# Mutations in a minibinder against an Acetobacter cupin

The target was a cupin type-1 domain-containing protein from Acetobacter.

Target sequence: MKKIVLSALLMLGLHSAAMAETYTFTPDDFTYITVHDVAKIAPVVMDETGKPKTVFLKIPKGNILPPPGVEKGYRVFTVISGPVFWGDGDVVDPAKEKRLPAGSVIVVPPMKGHHWVAAREGDILMQGVVVPDKTFVPVIANKIAN

Starting minibinder sequence: SEEEKEEAIEAIEEILENYDEADETGDKDLVAIVAVNFEIVLEYFGIPIQEWAYYAFFGQANDFMKELLKKAEQ

Structure prediction before any mutation:
């Protein structure tokens, strides 16, 4: 029973292959559920504890998702379709939003505060990735060093 | 059942005790303890893995477990 339970937690993000090979997933492989009544999430890659490392996040037009800050590690979001209206803070203020079209990247460093993501012009699809801080060097660093 | 409820409560308590260290260190023994107990909890409450994934991705794993503990102990 314990081995079966552990294997079930690991099955979402990893195909148990005996030989090394590329892992590929298509949109039909993802199962979304609704969270916070306003967003849909599908985990793609999970570690051995079942912790998601890569997710897809959908926000239908007209909705706002208030994701919390995460105190450990970075979260990197890529806007696949949008635009995304992104704001930082505990209170939604449209005047403080950044409009981020498809192709945009959002790097969230470790922090306590909150964010909001508003789908004001169309449906949003983002990929979210966990990046450990010791392996992450923000691309911004070369711009600052210039 | 009452036996399954007690198992779920114990599993939540084990997760709350060990999750932060398992997450920080990657210690294989702690990771295994956490993983086994997560499956017990999700199965007992009928929680889809995607719901867990949302809270875990946003660093709310322990808060999620604390709420489940309150629910089970009522």
């Amino acid at each position: 029973m314990k081995k079966i339970v552990l294997s079930a937690l690991l099955m979402l993000g990893l195909h148990s292959a005996a030989m090394a090979e590329t892992y590929t997933f298509t949109p039909d492989d993802f199962t979304y559920i609704t969270v916070h009544d306003v967003a849909k999430i599908a985990p793609v890659v999970m570690d051995e504890t079942g912790k998601p490392k890569t997710v897809f996040l959908k926000i239908p037009k007209g909705n706002i998702l208030p994701p919390p800050g995460v105190e450990k590690g970075y979260r990197v979001f890529t806007v696949i379709s949008g635009p995304v209206f992104w704001g930082d803070g505990d209170v939604v203020d449209p005047a403080k939003e950044k409009r981020l079209p498809a192709g945009s990247v959002i790097v969230v460093p470790p922090m306590k505060g909150h964010h909001w993501v508003a789908a004001r012009e169309g449906d949003i699809l983002m990929q979210g990735v966990v990046v450990p801080d010791k392996t992450f060097v923000p691309v911004i660093a070369n711009k600052i060093a210039n | 059942s009452e036996e399954e409820k007690e198992e779920a409560i114990e599993a939540i308590e084990e997760i709350l005790e060990n999750y932060d260290e398992a997450d920080e260190t990657g210690d294989k023994d702690l990771v295994a303890i956490v993983a086994v107990n997560f499956e017990i909890v999700l199965e007992y409450f009928g929680i889809p893995i995607q719901e867990w994934a949302y809270y875990a991705f946003f660093g709310q794993a322990n808060d999620f477990m604390k709420e489940l503990l309150k629910k089970a102990e009522q």

All structures and binding effects were predicted computationally, and none was measured.

## E24W and F58L

E24W with F58L appeared detrimental to predicted binding. In the starting design, which served as the baseline, binder E24 (helix 1) formed a salt bridge with target K72, and binder F58 (helix 3) packed against target P67, P68 and F77. The variant could not be placed reliably, so its contacts were unknown. Losing either the charge or the aromatic ring may have mattered.

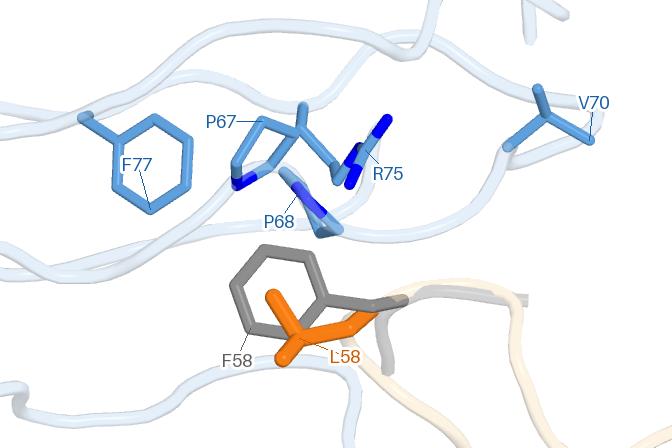
F58L near target P67, P68 and F77, with the old side chain gray, the new one orange and target residues blue. In every panel, a dashed line is a polar contact in that particular model; some don't hold up in repeat predictions, and the text doesn't count them.

## A35I, Y54F and F57Y

With A35I, Y54F and F57Y, the binder was predicted to grip the target worse, and its pose was uncertain. Binder A35 (helix 2) had only grazed target E48. On helix 3, Y54 had hydrogen-bonded to target H36, while F57 lay in a largely hydrophobic pocket formed by target P52, V55, R75, F77 and G128 to V130. A hydroxyl added in that pocket may have lacked a partner.

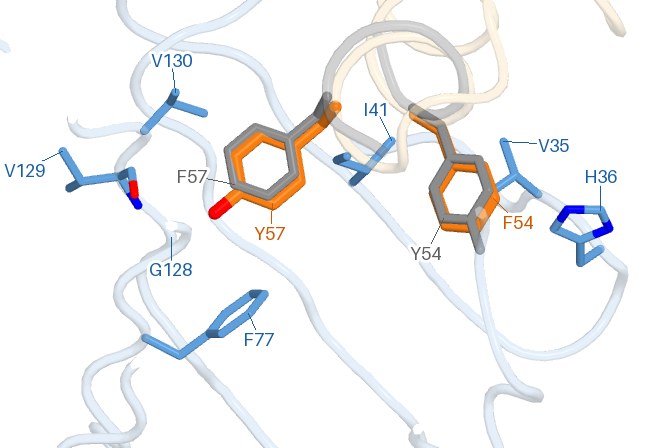
F57Y and Y54F with target H36, I41, F77 and V130.

## Y54Q and F57I

For Y54Q with F57I, the computed verdict was unfavorable. Binder Y54 had covered target V35, H36, I41 and L65, and F57 had occupied the pocket. No dependable pose emerged without these rings. Glutamine is polar and isoleucine is short and branched, so both may have covered their nonpolar surfaces poorly.

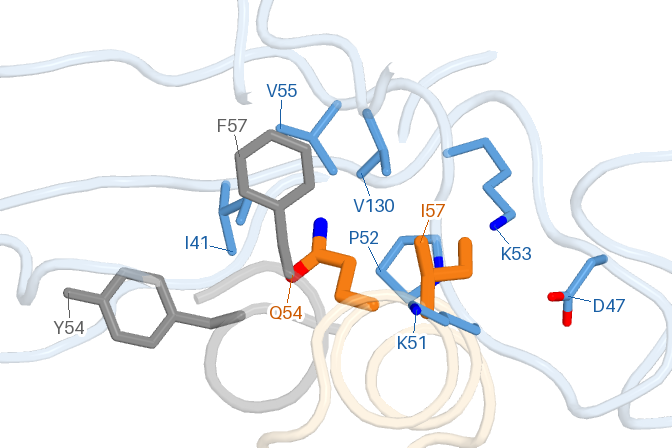
F57I and Y54Q laid onto the baseline pose, with target I41, P52, V55 and V130.

## E24M and E51Y

E24M with E51Y appeared to weaken modelled binding, leaving the pose unresolved. Methionine could not reproduce binder E24's salt bridge to target K72. Binder E51 (helix 3) had only brushed target I33, and any benefit from tyrosine there could not be assessed separately.

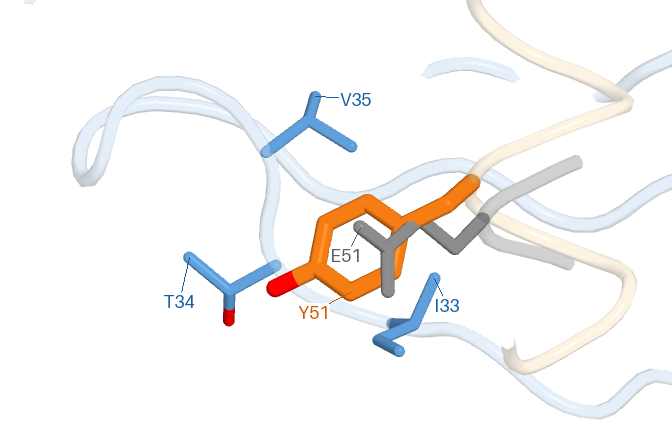
E51Y beside target I33, T34 and V35.

## V31R, W52F and F57W

With V31R, W52F and F57W, the predicted grip was about the same. Binder R31 (helix 2) kept valine's packing on target E48 and T49 and added salt bridges to D47 and E48. Binder F52 (helix 3) rested on target G50 but lacked tryptophan's hydrogen bond to that backbone. W57 preserved the pocket contacts, including a backbone hydrogen bond to target R75. Binder Q50 lost its hydrogen bond to target T31, so gains and losses may have cancelled. The mutations were not kept.

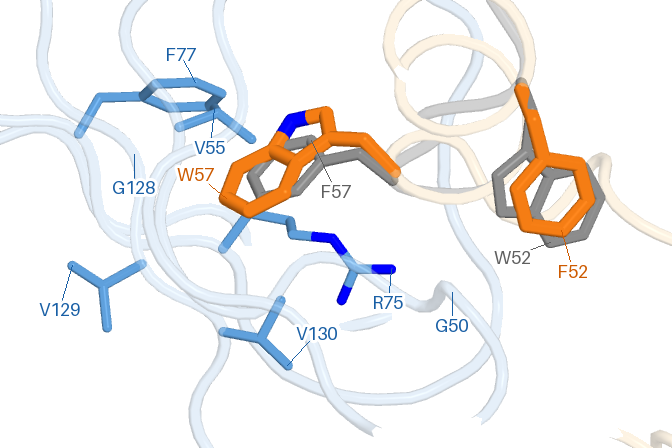
F57W and W52F with target G50, V55, R75 and F77.

## E51W, Y54I and Q60W

The computed verdict on E51W, Y54I and Q60W was unfavorable, and no reliable pose was found. The mutations removed binder Y54's ring and placed tryptophans where binder E51 had grazed target I33 and Q60 (helix 4) had packed on target P68. The added bulk may have been hard to accommodate.

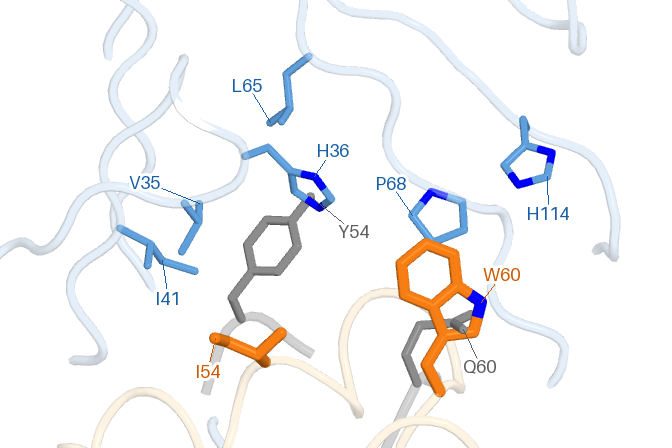
Y54I and Q60W laid onto the baseline pose, with target V35, H36, I41 and P68.

## E24S and E39F

E24S with E39F appeared harmful to predicted binding. Serine was too short and lacked the charge to replace binder E24's salt bridge with target K72. Binder E39 (helix 2) had packed on target V5, but the uncertain pose left it unclear whether phenylalanine could do so.

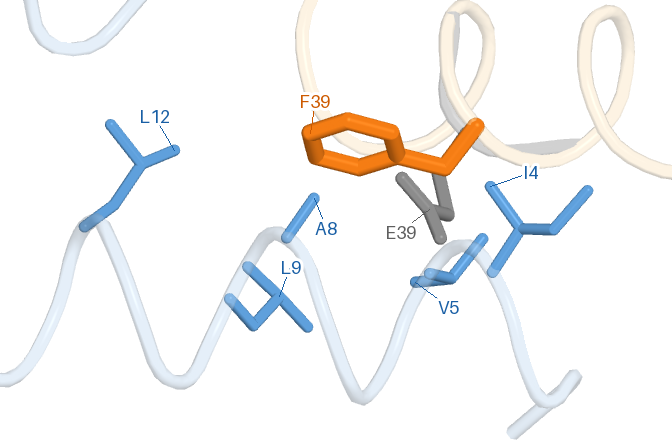
E39F beside target V5, A8 and L9.

## V31R, E51I and F57W

With V31R, E51I and F57W, the binder was predicted to grip better, and this variant became the baseline. Binder R31 again paired with the acidic target loop residues D47 and E48. W57 occupied the pocket, though without the hydrogen bond to target R75. Binder I51 packed on target I33, which glutamate had hardly reached, and binder V34, A35 and F38 gained contacts along target E48 to G50.

The earlier neutral variant had shared V31R and F57W. The difference therefore pointed to the hydrophobic contact made by I51, the retention of W52, or both.

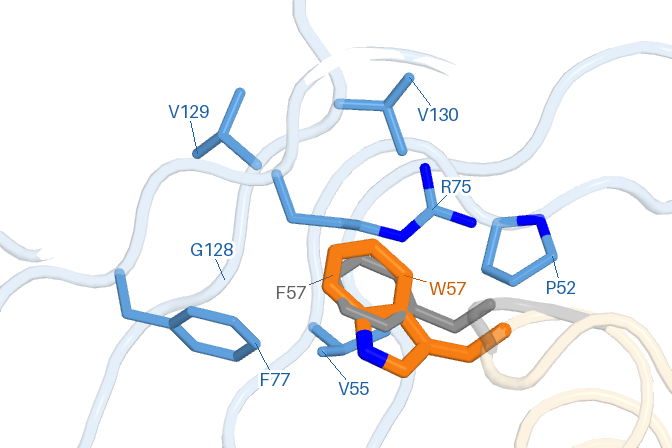
F57W among target P52, V55, R75, F77 and V130.

## Q50T and W57F

For Q50T with W57F, the computed verdict was strongly unfavorable, with no trustworthy pose. Binder Q50 (helix 3) had packed on target I33 and P43 and hydrogen-bonded to the T31 backbone. Phenylalanine at binder position 57 had fitted the pocket in the starting design, which cast suspicion on threonine's shorter reach, although the smaller ring may also have contributed.

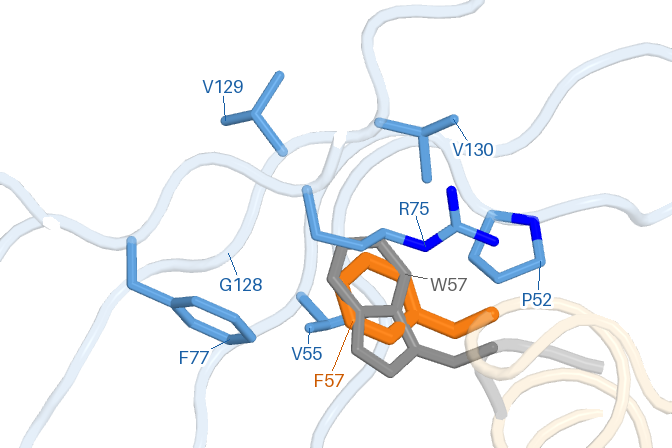
W57F among target P52, V55, R75 and F77.

## E24P, I49R and F58L

E24P, I49R and F58L appeared highly detrimental to predicted binding, and the binder could not be positioned reliably. Binder E24 only skimmed target K72 in this baseline, but proline could have distorted helix 1. Arginine brought a charge to where binder I49 (helix 3) had packed on nonpolar target P43 and M46. Leucine replaced the F58 ring that had lain against target L65 and P68.

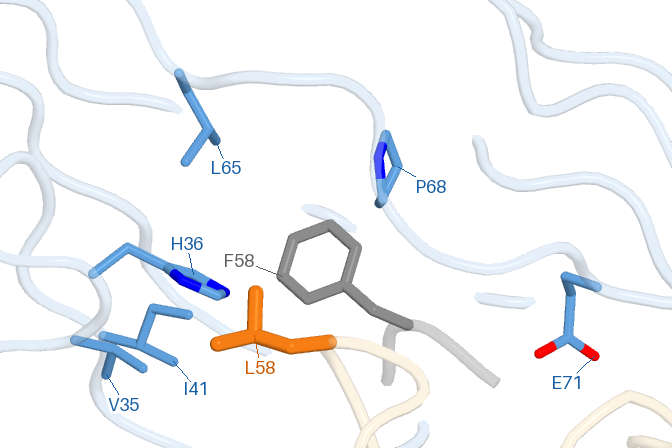
F58L near target I41, L65 and P68.

## K5R and E14L

With K5R and E14L, the predicted grip was essentially unchanged, and the baseline stood. Neither helix 1 position made a consistent target contact before or after mutation. Binder Y54 regained a contact with target L65, without evident benefit.

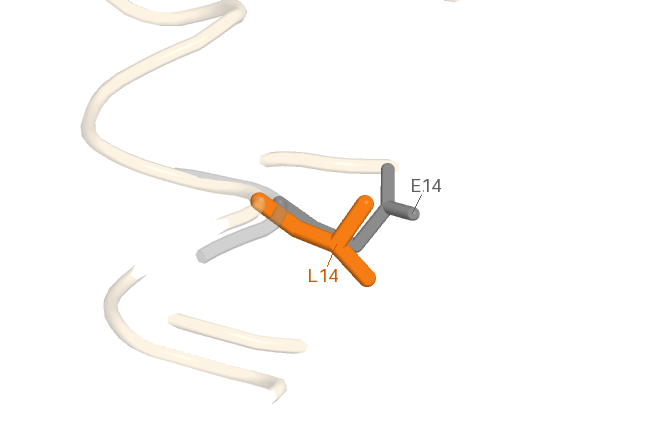
E14L, with no target residue close enough to be drawn.

## F38L and F58S

The computed verdict on F38L with F58S was neutral, and neither was adopted here. Binder F38 (helix 2) had packed on target T49 and G50, whereas leucine only grazed T49. Binder S58 largely gave up phenylalanine's packing on target L65 and P68. Nearby, binder W52 shifted its hydrogen bond from target G50 to T49. Neither ring seemed essential in this baseline.

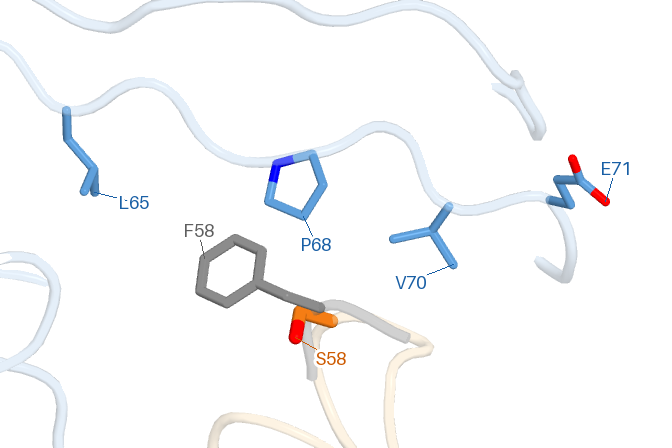
F58S near target L65, P68 and V70.

## A53Y and F58Q

A53Y with F58Q appeared to reduce predicted binding sharply and gave no credible pose. Binder A53 (helix 3) had sat directly against target P43, and F58 against target L65 and P68. Since serine had been tolerated at binder position 58, crowding by tyrosine at 53 was the likelier cause.

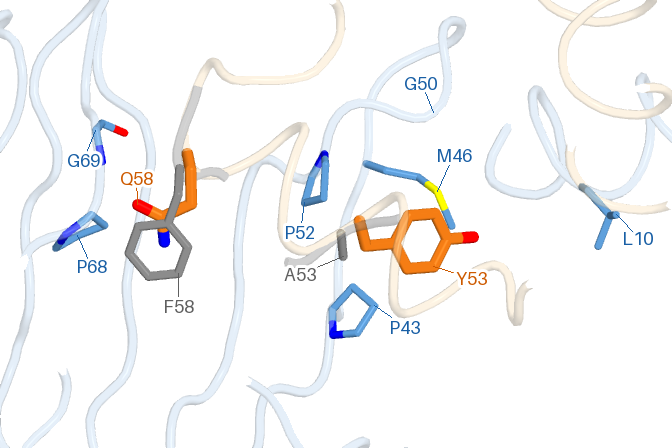
F58Q and A53Y with target P43, M46, P52 and P68.

## D23F and Q50N

With D23F and Q50N, the predicted grip was far worse and the pose uncertain. Phenylalanine could not maintain the salt bridge from binder D23 (helix 1) to target K51. Asparagine kept binder Q50's amide but shortened its reach toward target T31, I33 and P43. Either loss could have been responsible.

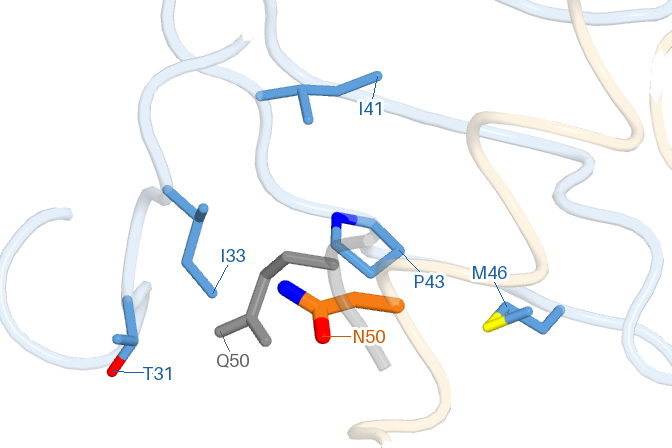
Q50N laid onto the baseline pose, with target T31, I33 and P43.

## F38L, W52F and Y54V

For F38L, W52F and Y54V, the computed verdict was favorable, and the variant became the baseline. Binder L38 only brushed target T49 and G50, and F52 kept its packing on G50 without tryptophan's hydrogen bond. Binder V54 exchanged tyrosine's contacts with target V35 and H36 for I33 and P43, retaining I41. Binder A53 also reached target M46, and F58 reached I41, although Q50 lost its hydrogen bond to target T31.

Valine may have let helix 3 settle better on these nonpolar residues. Its effect was not isolated, however, and the similar Y54I had fared worse alongside other mutations.

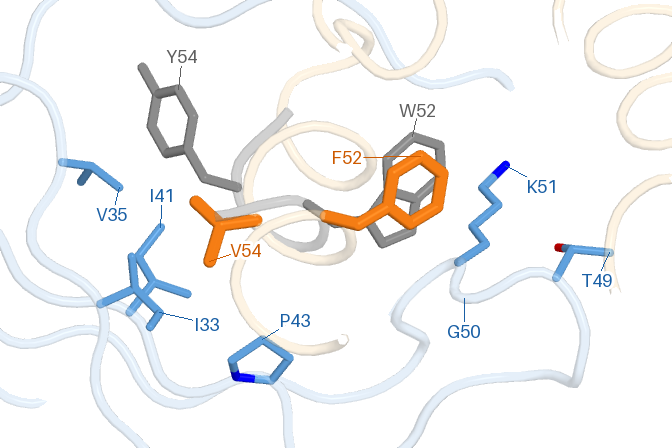
Y54V and W52F with target I33, I41, P43 and G50.

## E13K and Y19Q

E13K with Y19Q appeared beneficial to predicted binding, and both entered the baseline. On helix 1, binder Y19 had only grazed target T49 and K51, whereas Q19 packed on K51 and hydrogen-bonded to it. Binder F52 and A56 also gained contact with that lysine. Binder position 13 had no persistent contact in either form, so glutamine was the more plausible contributor, though an indirect effect of the charge reversal remained possible.

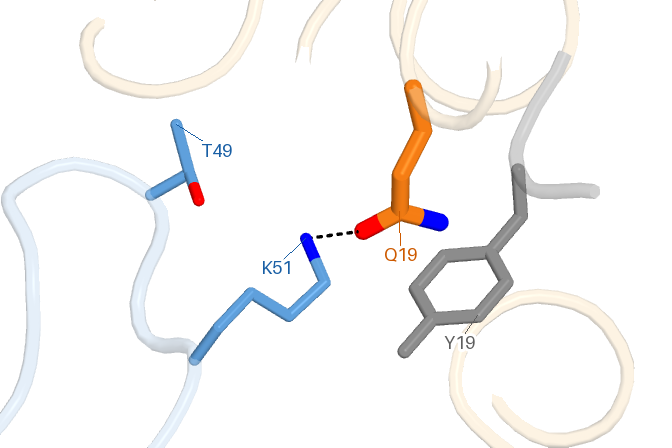
Y19Q beside target T49 and K51.

## I40A, I49A and A56V

With I40A, I49A and A56V, the binder was predicted to grip far worse, and the baseline was retained. Binder A49 lost most of isoleucine's packing on target M46. Binder V56 (helix 3) added target P52 to its contact with K51, but binder Q19 lost hold of K51, perhaps because valine altered the local fit. Binder position 40 (helix 2) made no stable target contact, though trimming it could have loosened the binder's own packing.

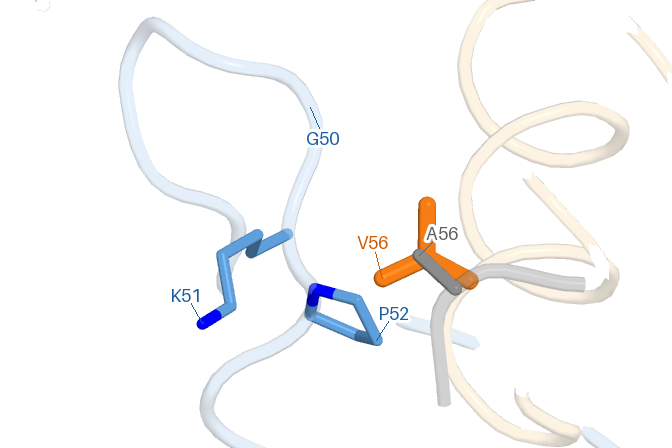
A56V beside target G50, K51 and P52.

## The resulting design

The best design carried E13K, Y19Q, V31R, F38L, E51I, W52F, Y54V and F57W. It was predicted to bind far better than the starting design, with a confidently modelled interface.

Final sequence: SEEEKEEAIEAIKEILENQDEADETGDKDLRAIVAVNLEIVLEYFGIPIQIFAVYAWFGQANDFMKELLKKAEQ

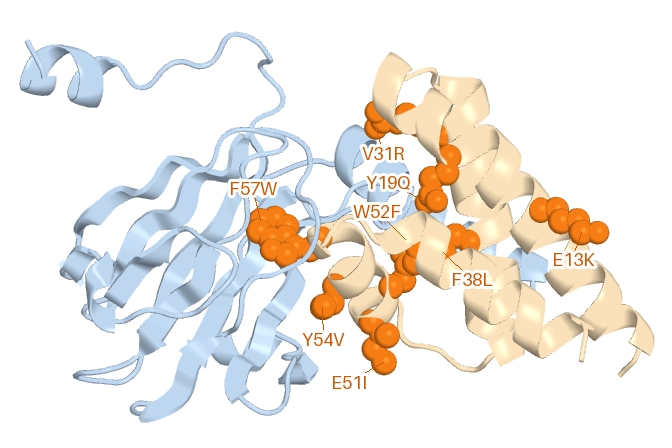
The final complex, with the target pale blue, the binder pale orange and the mutated side chains as orange spheres.

## What the predictions favor for this target

The predictions favored a largely hydrophobic helix 3. Binder position 57 suited phenylalanine or tryptophan in the pocket around target V55, R75, F77 and V130. Binder I49, I51 and V54 covered target M46, I33, I41 and P43, with Q50 reaching T31 and small alanines at 53 and 56. Binder positions 38 and 58 were more tolerant.

The target loop from D47 to K51 suited complementary polar residues: binder R31 against E48, and Q19 and D23 against K51, with F52 packed alongside. At the periphery, binder E7, V36 and E39 met target K2, L6 and L9.

The predictions argued against shortening binder Q50, placing a charge or a small residue at 49, enlarging 53 or 56, and putting tyrosine or isoleucine at 57. Every variant that replaced binder E24 also fared worse, although its salt bridge did not persist. Because mutations were always tested in combination, these preferences remained inferences.